Interviewer: The target is a DUF2442 domain-containing protein from Cyclobacterium, possibly just one domain of it: MSTLTDKKINRAKKVWFTEERLYVLLEDGREIGTPIEWFPKLRHASKEHLNNWRLIGGGIGIHWEGLDEDLSVNGLLK

The starting binder is a nanobody: QVQLVESGGGLVQAGGSLRLSCAVSGRTDSVLAVGWFRQAPGKEREFVAGIRRFVGTTYVADSAKGRFTISRDNAKNSVYLQMDSLKPEDTALYYCAAAFPFNVDTVGLPSAYDYWGQGTQVTVSS

Backbone model:
């Protein structure tokens, strides 16, 4: 069984948006596109709030300060 | 692959205090929030308090506001529920649970939590 320090830990580098999707670039080079409708707080947010994100836990999560919303990178990959 | 173990329950007189602990182990790198829930006989499981692991924001149900405090110790991978001014109606089996992804709108819903502990009994006598 892999440990928490195993290279299986997926980490985000950055995020961006289109009208309909959230995109996440992972440290291993993969890009994940997810419908923004899955996240009501993001769906209804201004562009200013959407752009005010930061990585948490070294990239295992993404936090939007003005929206009080967190997303798990591993949760997006399930 | 996340395990949660509650401890600290017991029998206490009304007005007393207890501190519950939730030890989180396994793949904790994906846990973004921990919540405390309780279930009394014949009732639905209800939200008591929650905390976001990295952000630190806490949430406390109205029935517990001003009496219960949730906190964390990330070095020990533990979350605590300090329960003061206990009342007989606080008698219940208390569970901790872990969530990902976290959605603030559903913080009070058991269905938003992926992993659950076995529970620890709190009994408050009058």
């Amino acid at each position: 069984m892999s440990t928490l320090t195993d290279k299986k830990i997926n980490r985000a580098k950055k995020v961006w948006f289109t009208e309909e999707r959230l995109y996440v670039l992972l440290e291993d080079g993969r890009e994940i596109g997810t419908p923004i409708e899955w996240f009501p707080k993001l769906r209804h947010a201004s562009k200013e709030h959407l752009n005010n994100w930061r990585l948490i836990g070294g990239g295992i999560g993404i936090h939007w300060e003005g929206l009080d919303e967190d997303l798990s990178v591993n949760g997006l990959l399930k | 692959q996340v395990q949660l173990v509650e401890s600290g329950g017991g029998l206490v007189q009304a007005g007393g205090s207890l501190r519950l602990s939730c030890a989180v182990s396994g793949r904790t790198d994906s846990v973004l929030a921990v919540g405390w829930f309780r279930q009394a006989p014949g009732k639905e499981r209800e939200f008591v308090a929650g905390i976001r692991r990295f952000v630190g924001t806490t949430y406390v149900a109205d029935s517990a506001k001003g009496r219960f405090t949730i906190s964390r110790d990330n070095a020990k991978n533990s979350v605590y529920l300090q329960m003061d001014s206990l009342k007989p109606e606080d008698t219940a089996l208390y569970y901790c649970a872990a969530a990902f992804p976290f959605n603030v709108d559903t913080v009070g819903l058991p269905s938003a939590y992926d992993y659950w502990g076995q529970g620890t009994q709190v009994t408050v006598s009058s």

Where do they meet?

Designer: Mainly along the target's strand from Asp68 to Ser72, and at its Ile56, Gly57, Ile60 and His63. Numbering is sequential along each chain, not by an antibody scheme. All structures and binding outcomes here are computed predictions, not assay results.

Interviewer: We begin with T28L+R52M. Binder Thr28 has no stable contact, while its Arg52 hydrogen-bonds to target His63 and forms salt bridges with Asp68 and Asp70. Should this pair be avoided?

Designer: Yes, predicted binding drops, and no reliable bound arrangement emerges. Methionine cannot pair with the acidic side chains, a plausible cause, though the two substitutions aren't separated.

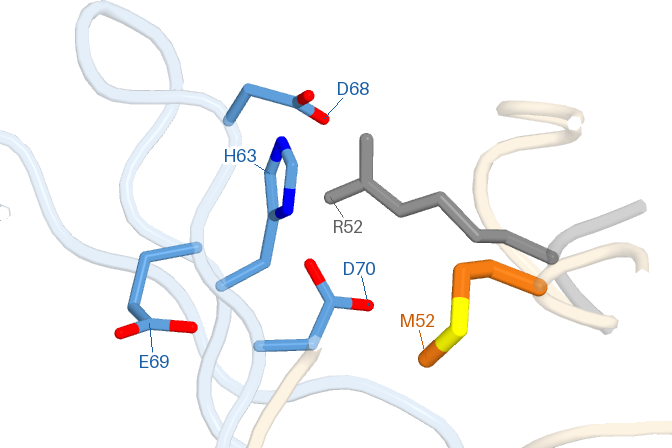
R52M beside target His63, Asp68 and Asp70, with the old side chain gray, the new one orange and target residues blue. Here and below, any dashes link polar atoms that lie close in one sampled model; the text follows the consensus of the predictions, so the two can differ.

Interviewer: The next round is D29Q+L32I+F100I. Binder Asp29 grazes target Ile60 and Asn74, Leu32 rests on target Asp70, Leu71 and Ser72, and Phe100 brushes target Ser72 and Lys78. True or false: this binds about as well as the start?

Designer: False; it is predicted to bind worse. Its placement is uncertain, so contacts can't tell us why.

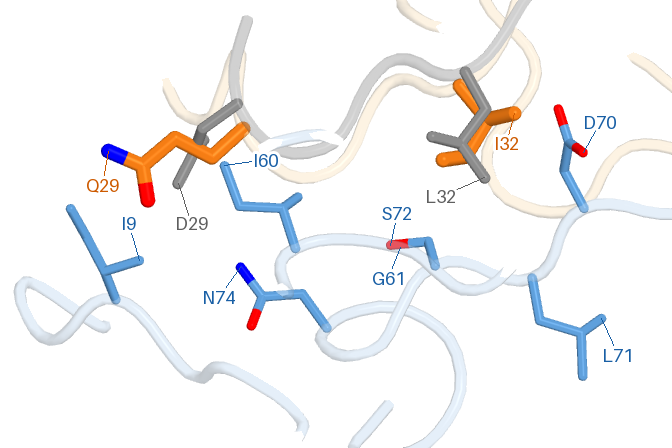
D29Q+L32I near target Ile60, Asp70, Leu71, Ser72 and Asn74.

Interviewer: R52N+F54Y+F100I changes the binder's salt-bridging Arg52, its lightly engaged Phe100, and its Phe54, which lies against target Ile56, Gly57 and Ile60. Would it bind less well?

Designer: Yes, less well in the prediction, with no dependable pose. Losing arginine's charge may again contribute. The start remains the working design.

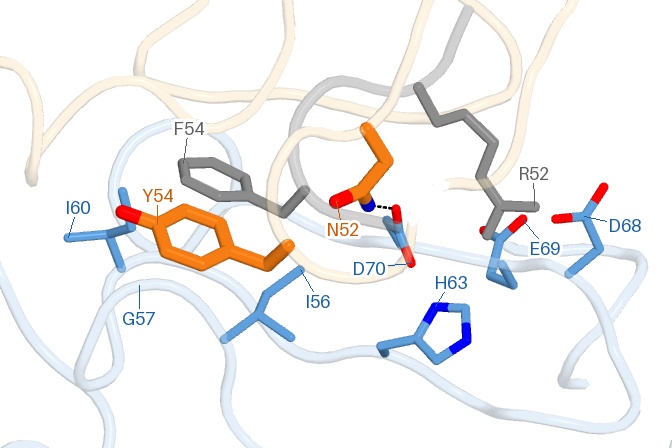
R52N+F54Y with target Ile56, Ile60, His63, Asp68 and Asp70.

Interviewer: D29Q+L32I+V55L revisits the two CDR1 positions near target Asn74 and Leu71, and changes binder Val55, which sits on target His63. Would binding suffer?

Designer: No, predicted binding improves greatly, and this becomes the working design. Binder Gln29 packs against target Asn74, while Ile32 and Leu55 keep their predecessors' partners. Elsewhere, binder Arg27 hydrogen-bonds to target Asn74's backbone, Ser30's backbone bonds to target Ser72, and Pro101 meets target Phe39. The loops seem better seated, but no single substitution can take the credit.

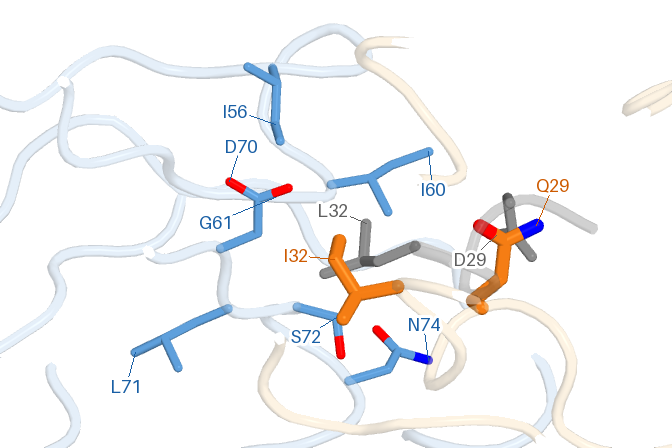
D29Q+L32I alongside target Asp70, Leu71, Ser72 and Asn74.

Interviewer: Now S30D+F102V. Binder Ser30's backbone bonds to target Ser72; binder Phe102 lies against target Asp70 and pairs with its backbone. Which binds more strongly, variant or working design?

Designer: The working design, by a large predicted margin. Both backbone bonds survive, and binder Asp30 adds contacts with target Asn74 and Gly75. But Val102 loses the packing, binder Leu55 leaves target His63, and binder Asn103 loses its bonds to the backbone of target Leu67 and Asp68. Those losses apparently outweigh the local gains.

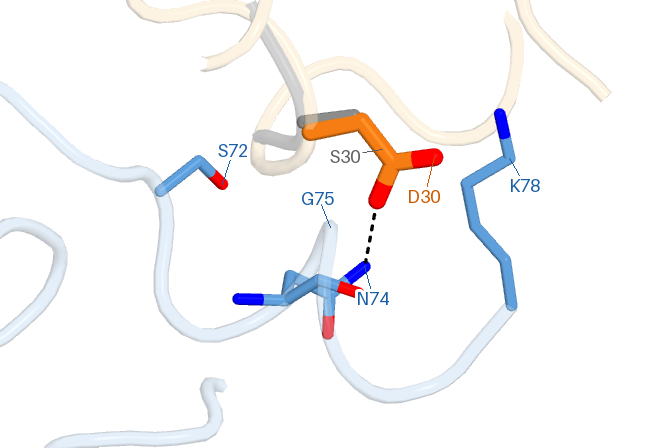
S30D with target Ser72, Asn74, Gly75 and Lys78.

Interviewer: Take R52K+F102L+N103D. Binder Arg52 pairs with target Asp68 and Asp70, and Phe102 also holds that Asp70. Binder Asn103 touches target Lys41 and bonds to Leu67, Asp68 and Glu69. Should these substitutions be avoided?

Designer: Yes, computed binding falls steeply, with no credible pose. Lysine keeps the charge but lacks arginine's broad hydrogen-bonding head, and Asp103 brings negative charge toward an acidic strand. Either could matter, as could the lost ring.

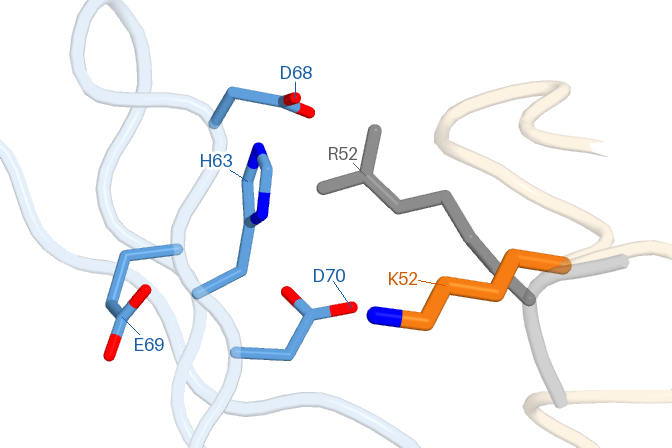
R52K beside target His63, Asp68, Glu69 and Asp70.

Interviewer: I32V+R52Q+L55Y alters the binder's packing along target Asp70 to Ser72, its two arginine salt bridges, and its contact with target His63. I claim binding stays about equal. True or false?

Designer: False; it is predicted to be far worse, and the binder can't be placed reliably. Neutral glutamine cannot make those salt bridges, though the size changes may also hurt.

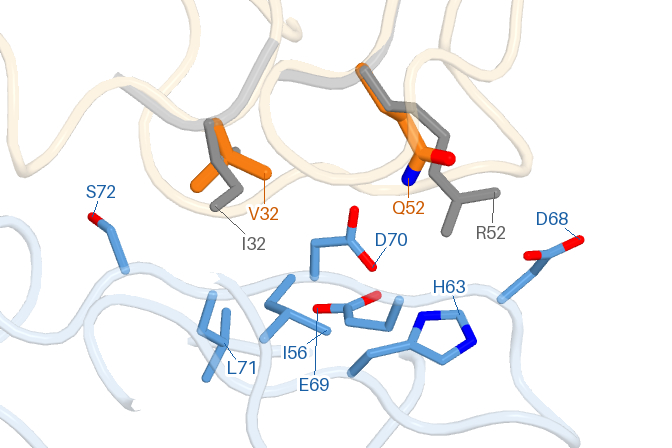
I32V+R52Q, overlaid on the earlier design's pose, near target His63, Asp68, Asp70 and Leu71.

Interviewer: This round, V104F comes alone. Binder Val104, in CDR3, rests against target Asp68. Would the variant bind less well?

Designer: Yes, it is expected to bind less well. Phe104 only skims that aspartate, and binder Phe102 stops packing against target Asp70. The ring is probably too bulky here and disturbs the loop.

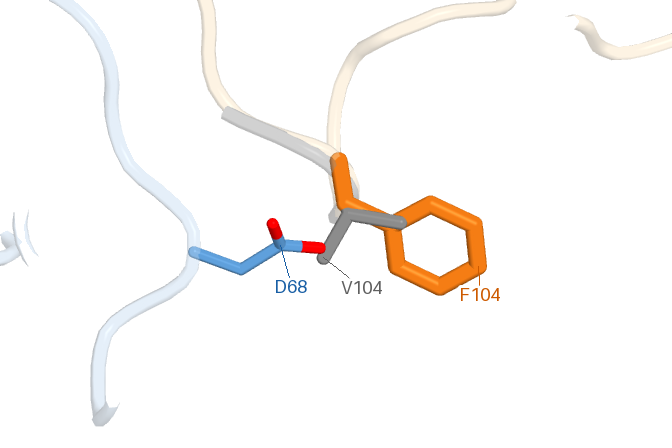
V104F next to target Asp68.

Interviewer: P101Q replaces a binder proline that touches target Phe39 and Leu71. If it were made, would binding suffer?

Designer: No, modelled binding improves, so it is carried forward. Gln101 keeps both contacts and hydrogen-bonds to target Glu69. Binder Phe100 gains a backbone pairing with target Ser72, although Asn103 loses its bonds to the target's backbone. Removing proline's rigid ring may let CDR3 align better with the strand.

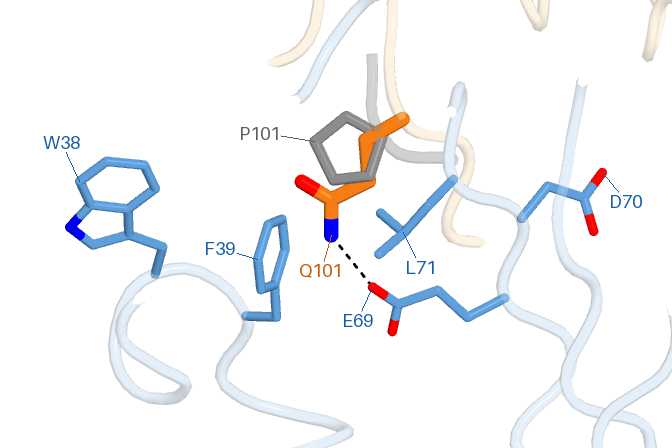
P101Q among target Trp38, Phe39, Glu69 and Leu71.

Interviewer: F54W enlarges the binder's CDR2 ring covering target Ile56, Gly57 and Ile60. Which binds more strongly, this variant or the working design?

Designer: The working design, by prediction. Tryptophan reaches the same residues, so the contacts don't explain the drop.

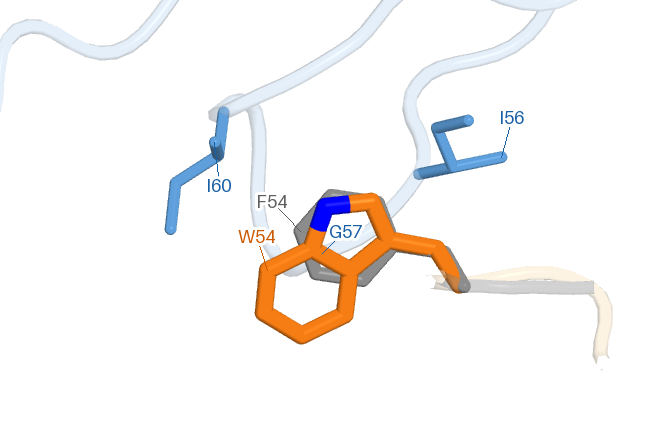
F54W against target Ile56, Gly57 and Ile60.

Interviewer: Consider R27K+S30K+F100L. Binder Arg27 bonds to target Asn74's backbone. Binder Ser30 and Phe100 both bond to target Ser72, the former also touching Asn74, the latter Gly75 and Lys78. Should this set be avoided?

Designer: No, it boosts predicted binding and becomes the working design. Binder Lys27 now meets target Asp6, Lys30 lies along target Asn74 and Gly75, and Leu100 loses the ring's packing. Positions 30 and 100 keep their backbone bonds. Binder Gln29 trades its bond with target Ser72 for the backbones of Asp6 and Lys8, so engaging the target's N-terminal stretch may explain the gain.

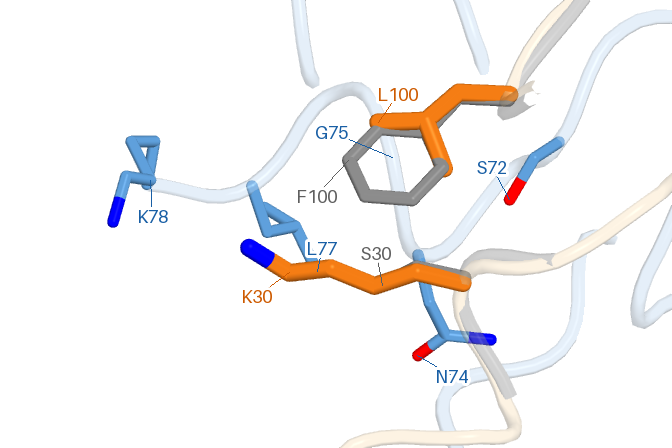
S30K+F100L near target Ser72, Asn74, Gly75 and Lys78.

Interviewer: In Y59D+F102L+D105N, binder Tyr59 grazes target Asp68, Phe102 holds target Asp70, and Asp105 salt-bridges target Lys41. True or false: binding is about equal?

Designer: False; predicted binding is far worse, with no trustworthy pose. An added acid near target Asp68, the missing ring and the lost charge pair are all suspects.

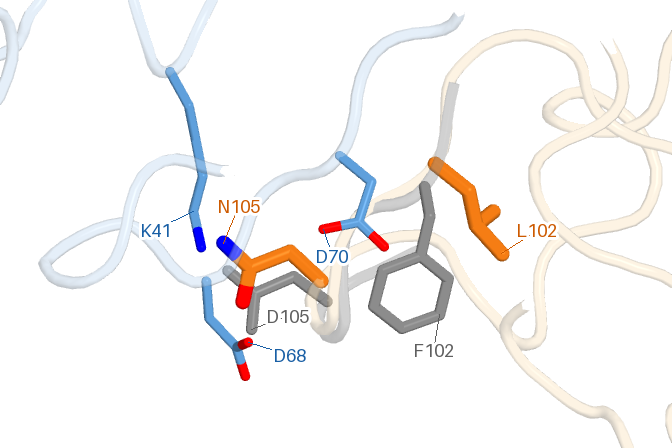
F102L+D105N, overlaid on the earlier design's pose, with target Lys41, Asp68 and Asp70.

Interviewer: Y59F+L100F+N103H changes that same tyrosine, binder Leu100, paired with target Ser72, and binder Asn103, bonded to target Lys41 and Glu69. Would it bind less well?

Designer: No, about as well in the prediction, so the working design stays. Phe59 makes no lasting contact, Phe100 reaches target Gly75, and His103 packs against target Lys41 and Glu69 while bonding to Leu67's backbone. The exchanges seem to balance.

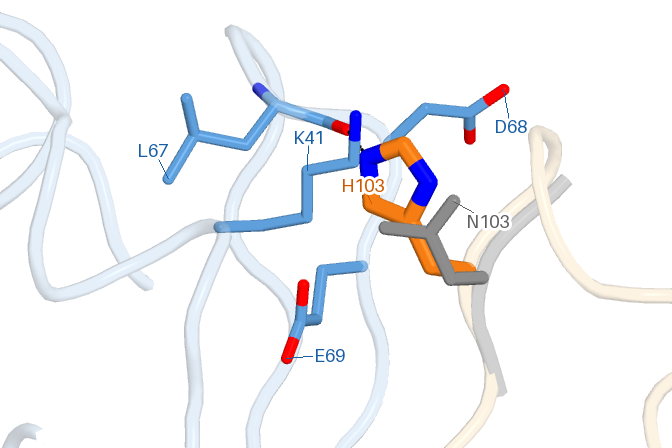
N103H with target Lys41, Leu67, Asp68 and Glu69.

Interviewer: Next is V31Y+I32E+F102N. Binder Val31 only brushes target Ser72, while Ile32 and Phe102 both lie against target Asp70. Would binding suffer?

Designer: Yes, predicted binding suffers badly, and the pose is unresolved. Glutamate beside that aspartate may be repelled, and two hydrophobic side chains turn polar at once.

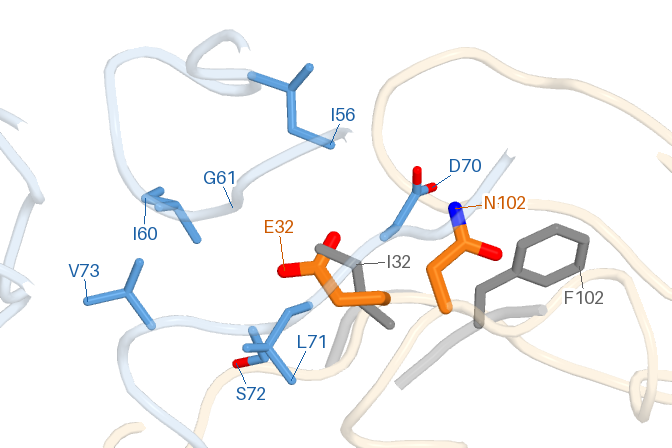
I32E+F102N, overlaid on the earlier design's pose, near target Asp70, Leu71 and Ser72.

Interviewer: Rank F54I+Q101R+F102V against the working design. Binder Phe54 covers the target's isoleucine patch, Gln101 contacts target Phe39, Glu69 and Leu71, and Phe102 holds target Asp70.

Designer: The working design is predicted to be far stronger. Ile54 misses target Gly57, Arg101 loses target Glu69, and binder Gln29 releases target Asp6 and Lys8, while Val102 keeps its contacts. A nearby opposite charge evidently doesn't guarantee a salt bridge.

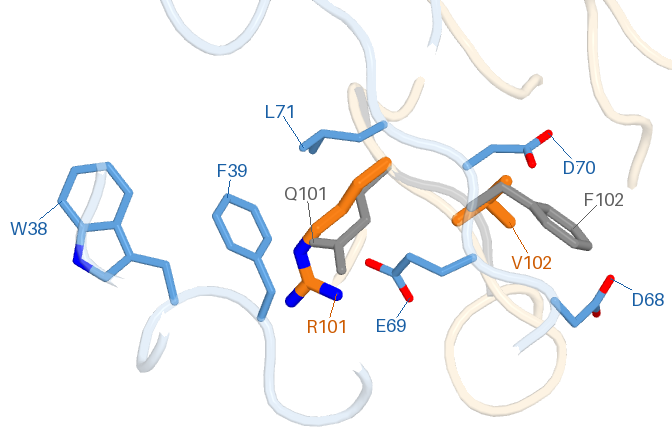
Q101R+F102V among target Phe39, Glu69, Asp70 and Leu71.

Interviewer: L100I+Q101V replaces the binder leucine paired with target Ser72 and the glutamine bonded to target Glu69. Should it be avoided?

Designer: No, it raises predicted binding and is kept. Ile100 retains the backbone bond and adds target Gly75; Val101 packs against target Phe39 and Glu69. Binder Lys30 and Asn103 gain bonds to the backbones of target Leu77 and Leu67, respectively. Both new residues are beta-branched, which may favor an extended, strand-pairing shape.

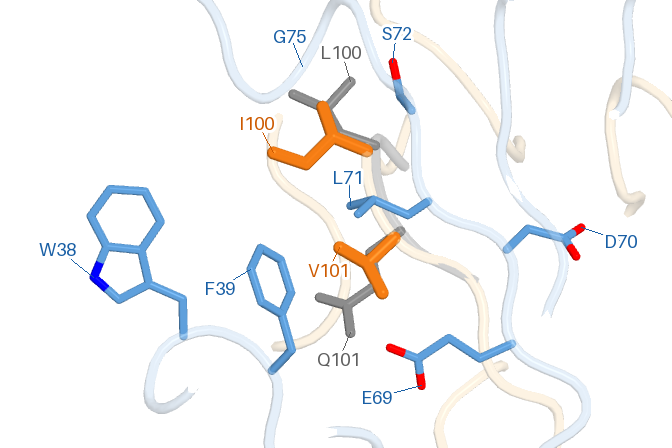
L100I+Q101V with target Phe39, Glu69, Ser72 and Gly75.

Interviewer: F54V+V104S changes the binder's ring on the isoleucine patch and its valine on target Asp68. True or false: binding is about equal?

Designer: True, by prediction, so neither is carried forward. Val54 still touches target Ile56 and Ile60, and Ser104 hydrogen-bonds to target Asp68, perhaps offsetting contacts lost by binder Gln29 and Ile32.

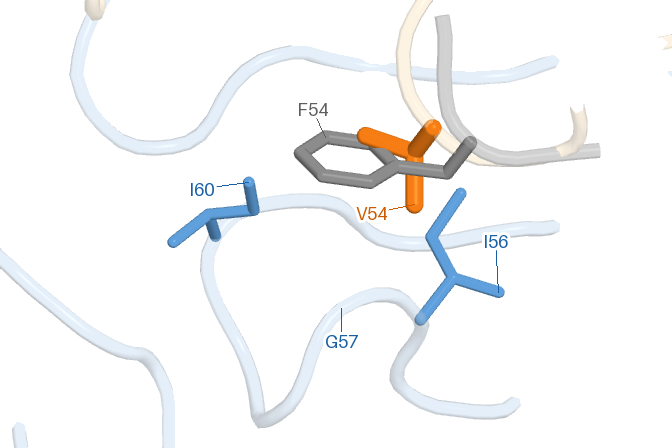
F54V beside target Ile56, Gly57 and Ile60.

Interviewer: Which design is best overall?

Designer: The one carrying R27K+D29Q+S30K+L32I+V55L+F100I+P101V, predicted to bind far better than the start, with a confidently modelled interface: QVQLVESGGGLVQAGGSLRLSCAVSGKTQKVIAVGWFRQAPGKEREFVAGIRRFLGTTYVADSAKGRFTISRDNAKNSVYLQMDSLKPEDTALYYCAAAIVFNVDTVGLPSAYDYWGQGTQVTVSS

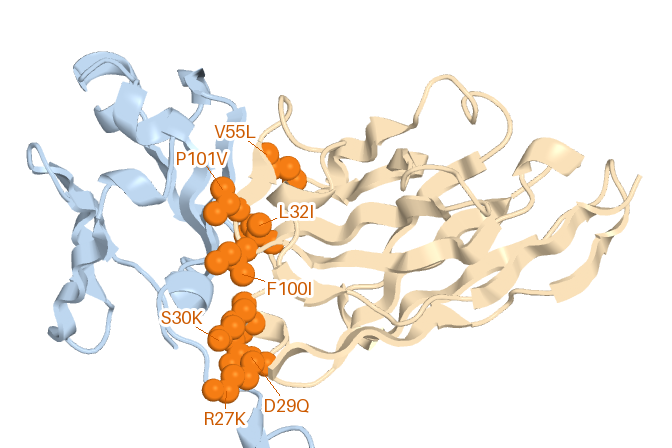
The whole final complex, with the target pale blue, the binder pale orange and side chains that differ from the start as orange spheres.

Interviewer: What does this target want from a binder?

Designer: The predictions favor backbone pairing from binder positions 100 and 102 to target Ser72 and Asp70, with beta-branched residues at 100 and 101 and phenylalanine at 102. They favor binder Arg52 facing target Asp68 and Asp70, and binder Asp105 facing target Lys41. On the binder, long polar side chains suit 29 and 30, moderate hydrophobic ones suit 32, 54 and 55, a neutral polar one suits 103, and a small one suits 104.

The predictions disfavor tryptophan at 54 and phenylalanine at 104. Every variant replacing Arg52 or Phe102, or adding an acid, also fares worse in them, though always with other substitutions alongside.